Substitutions in an antibody Fv against a Chloroflexota Fe-S cluster protector protein

The target was the Fe-S cluster protector protein of a Chloroflexota bacterium, or possibly one domain of it: MTETHDVACSRCGRTAAGIAEPPVAGDVGQLVYDHVCRECWSEWFEQSVNVINHHGLNPALREHRLQLYEIMKEFLNIPGRTPSQ

The starting design was an antibody Fv with a heavy chain (HC) and a light chain (LC): VH: EVQLVESGGGLVQPGGSLRLSCVASGLSLSTYPASWVRQAPGKGLEWVSAIFVSGRRIYYSDSVKGRFTISRDSSMNTLYLQMDSLRVEDTAVYFCARDDDESFEEFPVLLITFFYWGQGTLVTVSS VL: QSVVTQPPSVSAAPGQKVTISCSGGSFSDGSVDVSWYQQLPGTAPKLLIYDNKKRASGIPDRFSGSKSGTSATLDITGLQTGDEADYYCGTSDISRNRHVFGGGTKLTVL

Co-folded model of the target and the binder:
Amino acid sequence: MTETHDVACSRCGRTAAGIAEPPVAGDVGQLVYDHVCRECWSEWFEQSVNVINHHGLNPALREHRLQLYEIMKEFLNIPGRTPSQ
Amino acid sequence: EVQLVESGGGLVQPGGSLRLSCVASGLSLSTYPASWVRQAPGKGLEWVSAIFVSGRRIYYSDSVKGRFTISRDSSMNTLYLQMDSLRVEDTAVYFCARDDDESFEEFPVLLITFFYWGQGTLVTVSS
Amino acid sequence: QSVVTQPPSVSAAPGQKVTISCSGGSFSDGSVDVSWYQQLPGTAPKLLIYDNKKRASGIPDRFSGSKSGTSATLDITGLQTGDEADYYCGTSDISRNRHVFGGGTKLTVL
């Protein structure tokens, strides 16, 4: 049976279907999976191209991915706590 | 205590098959990319294969593509390498390794670093 | 070109500094990170440096990495006899979707 789950979406506040799989490895991906609905994730995904271009980010570089994830958390209103606190 | 333990190595004839296992404790093999890396006796390190979180992003070195199959079982916290059509040049110690990078799963290129390593299991292919 | 080149060996006395170079086509355009691994005799490799210059957990600051243009370097200062090992750099070969290690450098502490 294919796994599905609802989330209380951090961005829009609705209880709605979450995304099917974590989009990022590790804790960051789990936060998105647990807190973001499919619609709000789609909005971020579309905007992420503009964010990458505006900040001159290279996704092949870990430091740039970390910067992108911080912007993502702000956009999606995800609680901004790092696991190493 | 973080630990990766490989098993399943041994002596096999050319053309034979082996299945390697790597059992993890203290860390998950399903939430970060995991890899096999090998080292022939007296030689350097050679990356063999990697599997990413979704399980749909799988990569092989050209030397093993079509002969080896990487997989994992999340419920057993175990990584596998099925090795078929073995050749003498596959003789090596095989290490299990796991990344710690929070990589984007839809990124189309292989980016991997080996943060955790097992102790290795020896595969000898000899007639 | 996907060959990653390291000197086959380096040596120095205890307390001295060594530099191990790593060069190759895969990271020569400056867009791909380099990692460094230590392999003590008879043991598994251990991560020393990732993202060109970040030390892995528990690695002392005697180990440092850098990258410039077509090459990366690992510097080890205050050499100790326990640093005798093989050292490998590693990087992604983006064009071929594979990971490539350098050939390794044997460090001898005399």

The site had two parts. One ran from target Glu21 to Val28, mostly as a loop, and met all three HC CDRs. The other ran from the loop at target Pro59 and Ala60 into a helix bearing Arg62, Glu63, Arg65 and Tyr69. HC CDR-H3 spanned both parts, while LC residues in and beside CDR-L2 met target Arg62 and Glu63.

Residues are numbered sequentially along each chain. All structures and outcomes here were computed, and none was measured in an assay.

Design 1. HC phenylalanine 107, in CDR-H3, was changed to leucine. The ring had rested against target Pro59 and Ala60. Predicted affinity probably stayed level with the starting design, which was kept. Leucine reached only Pro59, and LC Lys54 stopped packing against target Glu63. A smaller hydrophobic side chain apparently sufficed in this setting.

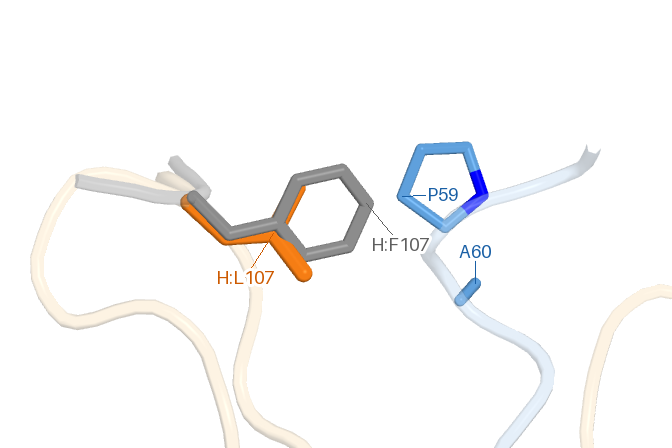
HC phenylalanine 107 to leucine beside target Pro59 and Ala60, with the old side chain gray, the new one orange and target residues blue. Throughout, dashed lines are the polar contacts of just the one model drawn; some don't hold up in repeat predictions, and the text doesn't count them.

Design 2. HC serine 103, in CDR-H3, was changed to proline. Its backbone had formed a hydrogen bond with that of target Ala25. Built from the starting design, this variant was predicted to be the weaker binder and was dropped. It could not be placed reliably on the target. Proline lacks an amide hydrogen and restricts the backbone, and either property could have disrupted the pairing.

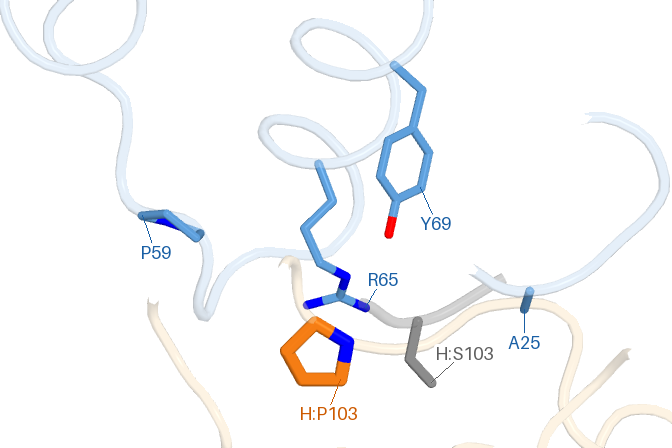
HC serine 103 to proline, with target Ala25, Pro59, Arg65 and Tyr69.

Design 3. HC aspartate 101, in CDR-H3, was changed to asparagine. It had lain against target Arg62 and formed salt bridges with Arg62 and Arg65. The prediction flagged little change in affinity, so the starting design stayed. Asparagine hydrogen-bonded to Arg65, and LC Asp33 gained a hydrogen bond to the Arg62 backbone. LC Lys54 left target Glu63 and approached the like charge of Arg62. The new hydrogen bonds may have offset the lost salt bridges.

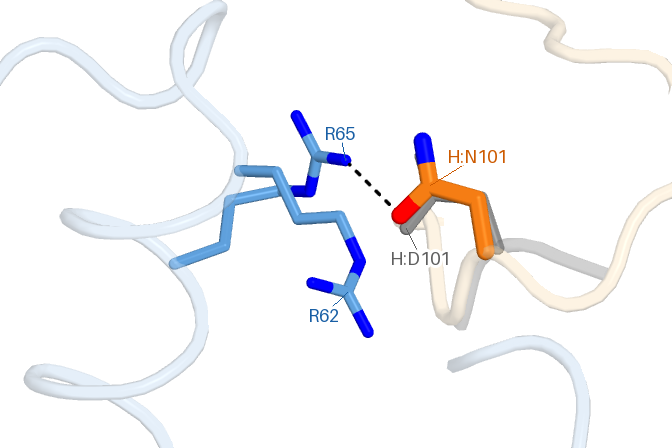
HC aspartate 101 to asparagine, with target Arg62 and Arg65.

Design 4. HC tyrosine 32 was changed to glutamate, and HC leucine 111 to proline. The tyrosine, in CDR-H1, had covered target Gly26, and the leucine, in CDR-H3, had touched target Ala60. In the model the variant looked like a worse binder than the starting design, and it was discarded. No dependable pose emerged. Charge in place of a packing ring, or proline distorting the loop, could each have been responsible.

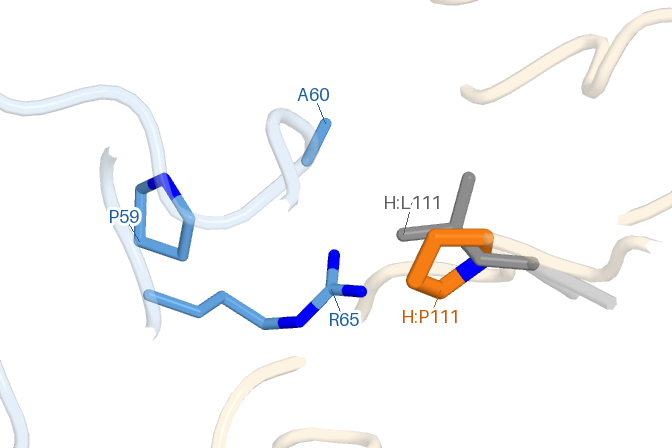
HC leucine 111 to proline, with target Pro59, Ala60 and Arg65.

Design 5. HC phenylalanine 104, in CDR-H3, was changed to leucine. It had leaned on target Val24. Predicted affinity probably rose above that of the starting design, and this became the best design so far. Leucine instead settled against target Arg65 and Tyr69. Its smaller, branched side chain probably fitted better along the arginine's aliphatic stem and the tyrosine ring.

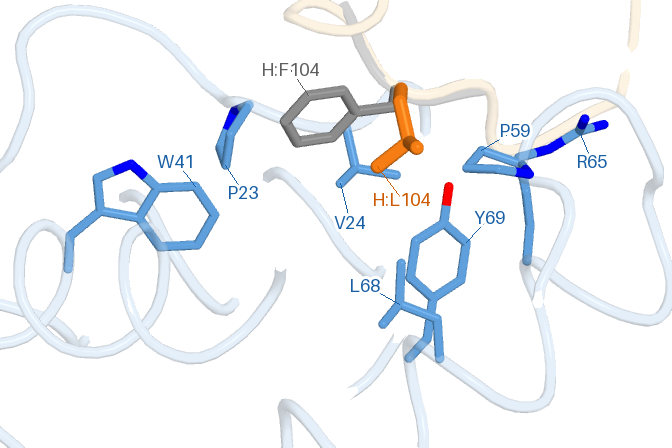
HC phenylalanine 104 to leucine, with target residues including Val24, Arg65 and Tyr69.

Design 6. HC serine 103 was changed to arginine, and LC lysine 54, in CDR-L2, to leucine. The serine had paired with the backbone of target Ala25, and the lysine had formed a salt bridge with target Glu63. Against the best design so far, this was predicted to be a much stronger binder, and both substitutions were carried forward. Arginine kept the backbone bond, although it lay near the like charge of target Arg65. Leucine grazed target Arg62, and LC Lys53 took over the bridge to Glu63. Removing a positive charge near Arg62 may have helped, but the contacts did not explain so large a gain, and neither substitution was tested alone.

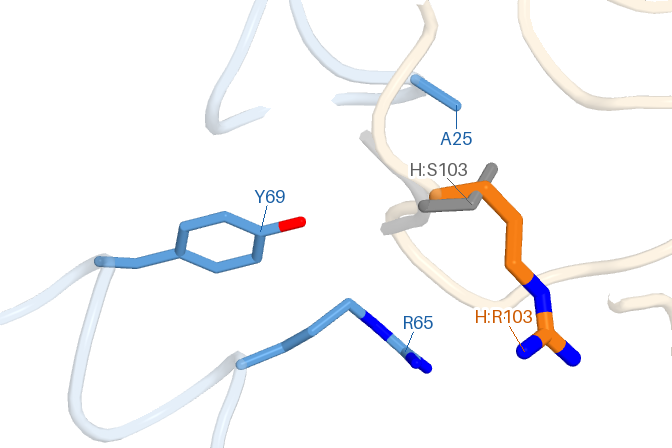
HC serine 103 to arginine, with target Ala25, Arg65 and Tyr69.

Design 7. HC phenylalanine 107, still against target Pro59 and Ala60, was changed to isoleucine. The prediction flagged a possible affinity loss, and design 6 was retained. Isoleucine touched only Pro59, and the bridge from LC Lys53 to target Glu63 disappeared. Leucine had also given up Ala60 without penalty, so that loss alone was an unlikely cause. Isoleucine's branching next to the backbone, or the changed background, may have mattered.

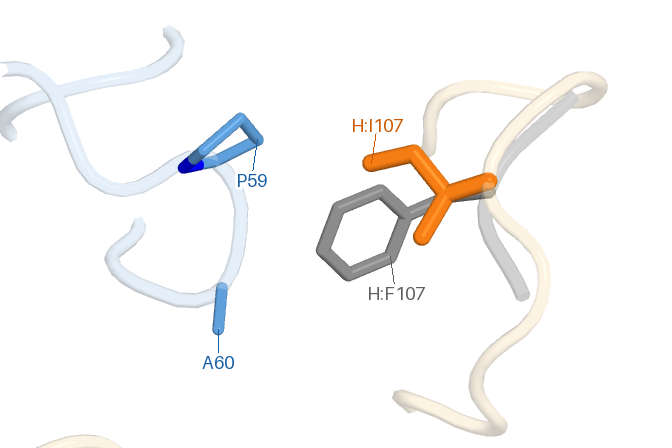
HC phenylalanine 107 to isoleucine, with target Pro59 and Ala60.

Design 8. HC aspartate 101, which bridged target Arg62 and Arg65, was changed to threonine. The modelled variant looked neither better nor worse as a binder than the best design so far, and was not kept. Threonine only brushed target Ala25, Arg65 and Gln85. HC Asp100 gained a hydrogen bond to Gln85, HC Leu104 shifted from Arg65 to target Pro59, and LC Leu54 replaced LC Tyr50 against Arg62. As with asparagine, neighbors seemed to compensate for the missing charge.

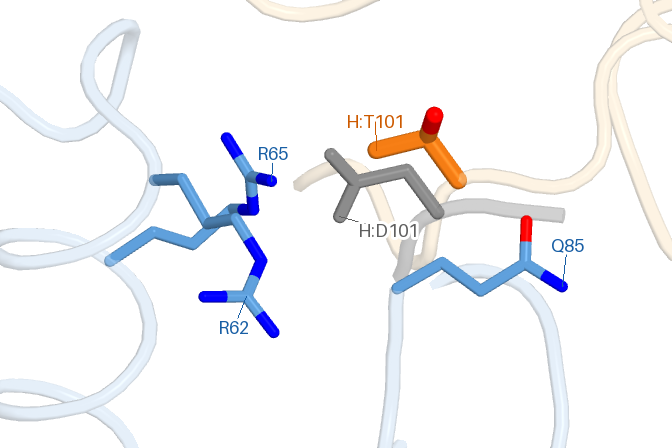
HC aspartate 101 to threonine, with target Arg62, Arg65 and Gln85.

Design 9. HC proline 33 was changed to isoleucine, and LC aspartate 33 to glutamate, each in its chain's first CDR. The proline had skimmed target Ala25, and the aspartate had hydrogen-bonded to the backbone of target Arg62. Computed affinity probably rose, making this the best design so far. Glutamate formed a salt bridge with target Arg65, while isoleucine made no lasting contact. LC Leu54 closed against Arg62, HC Asp101 stopped packing there, and LC Ser31 lost a hydrogen bond with target Asn58. The longer acid's reach was a plausible cause, though an indirect effect of isoleucine could not be excluded.

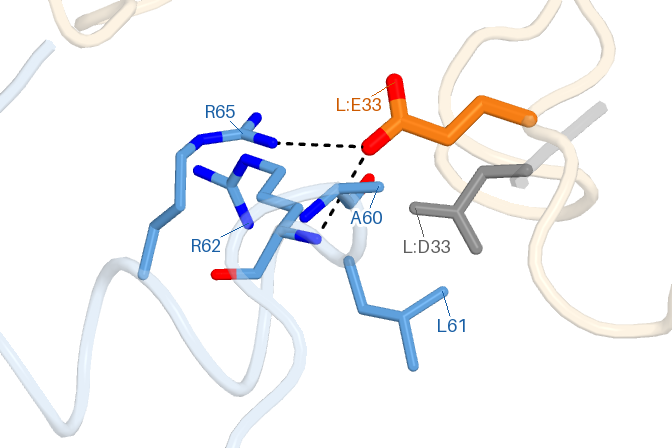
LC aspartate 33 to glutamate, with target Ala60, Leu61, Arg62 and Arg65.

Design 10. HC glutamate 105 was changed to glycine, and LC serine 95 to leucine. The glutamate, in CDR-H3, had both lain against target Pro23 and paired with its backbone; the serine, in CDR-L3, had no consistent contact. Built from design 9, the variant was the weaker predicted binder and was set aside. Glycine kept the hydrogen bond but lost the packing, and leucine stayed clear of the target. Lost surface and a looser CDR-H3 were likely causes, although the substitutions were not separated.

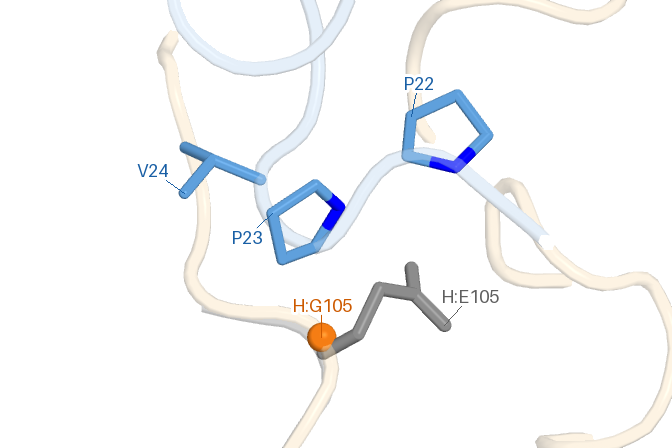
HC glutamate 105 to glycine, with target Pro22, Pro23 and Val24.

Design 11. LC serine 31, in CDR-L1, was changed to proline, and LC framework tyrosine 50 to phenylalanine. The serine had lightly touched target Asn58, Ala60 and Leu61, and the tyrosine had rested against target Arg62. The prediction flagged no clear effect on affinity, and design 9 stayed. Proline settled against Leu61, while phenylalanine made only slight contact with Arg62. A small gain and a small loss may have cancelled.

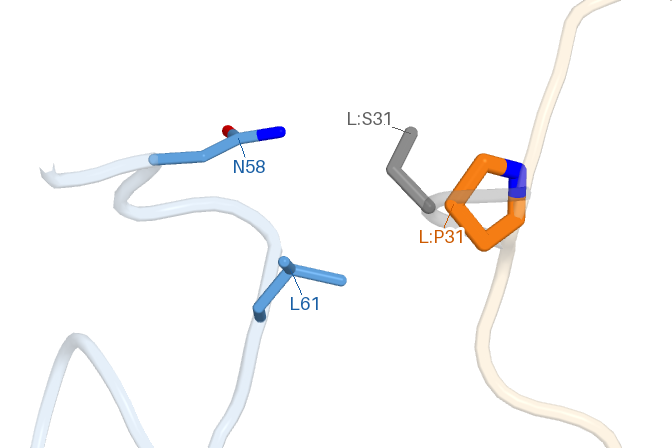
LC serine 31 to proline, with target Asn58 and Leu61.

Design 12. HC serine 54, in CDR-H2, was changed to alanine. It had just reached target Glu21. The variant's predicted binding looked much like that of the best design so far, which was retained. Alanine sat against Glu21, suggesting that the serine hydroxyl had contributed little.

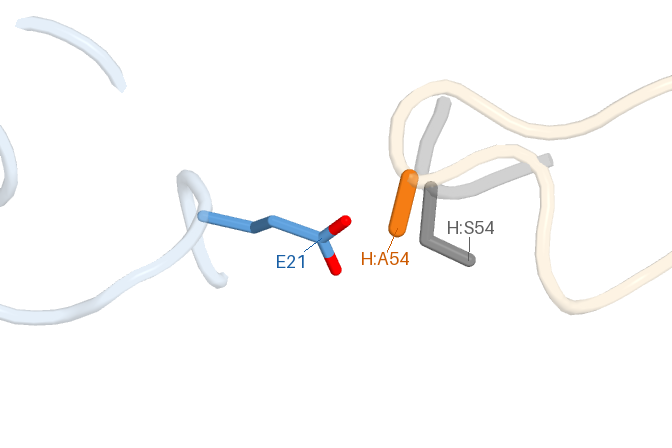
HC serine 54 to alanine, with target Glu21.

Design 13. The same HC serine 54, at the fringe of target Glu21, was changed to tyrosine. Predicted affinity probably sank below the best design so far, and the substitution was dropped. The ring covered target Glu21 and Pro22, so added contact did not account for the result. Its bulk may have crowded an edge that accommodated serine and alanine.

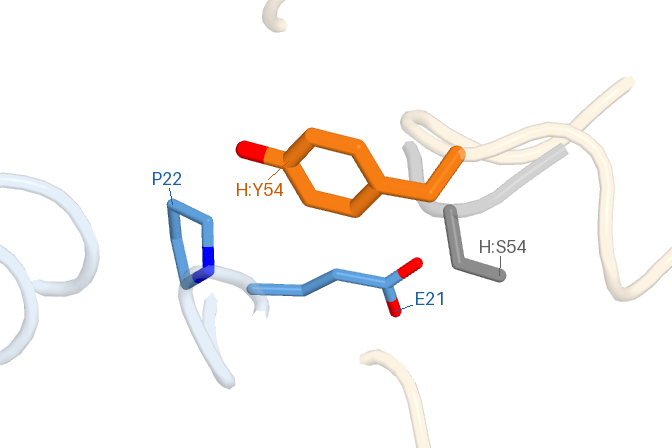
HC serine 54 to tyrosine, with target Glu21 and Pro22.

Design 14. HC arginine 103 was changed to glycine, and HC leucine 104 to threonine. The arginine had paired with the backbone of target Ala25 near Arg65, and the leucine had nestled against target Arg65 and Tyr69. Made from design 9, this was a far weaker binder by prediction and was discarded. Its position on the target was uncertain. Glycine may have loosened the loop while the smaller, polar threonine removed hydrophobic contact, but their shares were unknown.

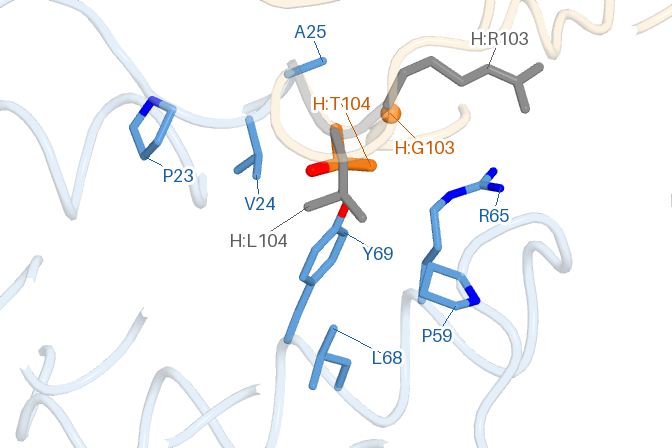
HC arginine 103 to glycine and leucine 104 to threonine, with target residues including Ala25, Arg65 and Tyr69.

Design 15. HC threonine 31, in CDR-H1, was changed to tyrosine, and LC tyrosine 50 to glutamate. The threonine had paired with the backbone of target Gly26, and the tyrosine had lain against target Arg62. The prediction flagged a possible affinity loss, so neither was kept. HC Tyr31 preserved the backbone bond and added contact with target Gln30. LC Glu50 scarcely reached Arg62 and formed no salt bridge, and LC Leu54 lost its packing there too. Uncovering Arg62 may have been the cost, though the HC substitution could also have contributed.

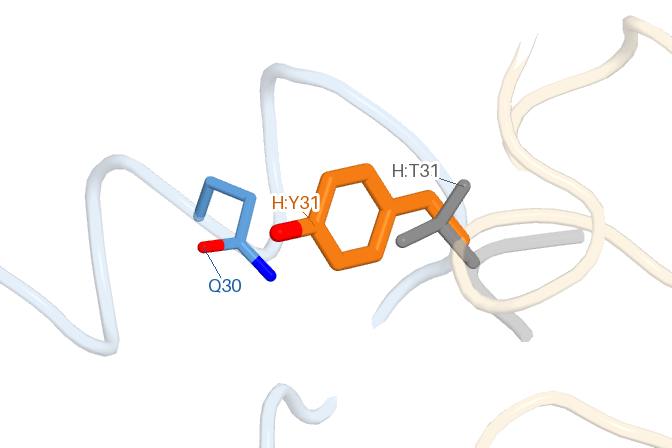
HC threonine 31 to tyrosine, with target Gln30.

The overall best was design 9, with a confidently modelled interface and far better predicted binding than the start. It carried HC Ile33, Arg103 and Leu104, and LC Glu33 and Leu54.

Its sequence was: VH: EVQLVESGGGLVQPGGSLRLSCVASGLSLSTYIASWVRQAPGKGLEWVSAIFVSGRRIYYSDSVKGRFTISRDSSMNTLYLQMDSLRVEDTAVYFCARDDDERLEEFPVLLITFFYWGQGTLVTVSS VL: QSVVTQPPSVSAAPGQKVTISCSGGSFSDGSVEVSWYQQLPGTAPKLLIYDNKLRASGIPDRFSGSKSGTSATLDITGLQTGDEADYYCGTSDISRNRHVFGGGTKLTVL

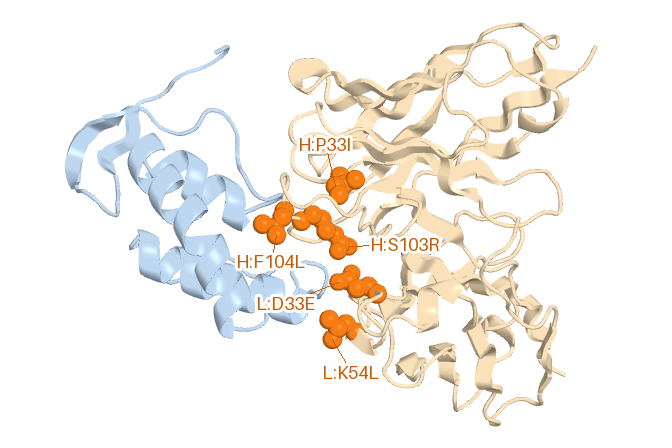
The whole final complex, with the target pale blue, the binder pale orange and side chains that differ from the start as orange spheres.

Overall, the predictions favored a binder whose CDR-H3 held both parts of the site. Along the target's first loop, that meant backbone hydrogen bonds from HC 105 to Pro23, HC 103 to Ala25 and HC 31 to Gly26. HC Glu102 bonded to the backbone of target Asp27 and Val28, and HC Arg56 bridged target Glu21, but neither was varied.

On the other part, the predictions favored hydrophobic side chains: leucine at HC 104 against target Arg65 and Tyr69, the clearest single gain, and HC Phe107 and Leu111 over target Pro59 and Ala60. The best design also covered target Arg62 with LC Tyr50 and Leu54, and met Arg65 with LC Glu33. Arginine at HC 103 came with the largest gain, jointly with LC Leu54. The charge at HC 101 appeared dispensable, and HC 54 suited a small residue.

The predictions argued against proline at HC 103, isoleucine at HC 107 and tyrosine at HC 54. On the weaker evidence of paired substitutions, they also discouraged glycine or proline elsewhere in the contacting stretch of CDR-H3, threonine at HC 104, and acids in place of the rings at HC 32 and LC 50.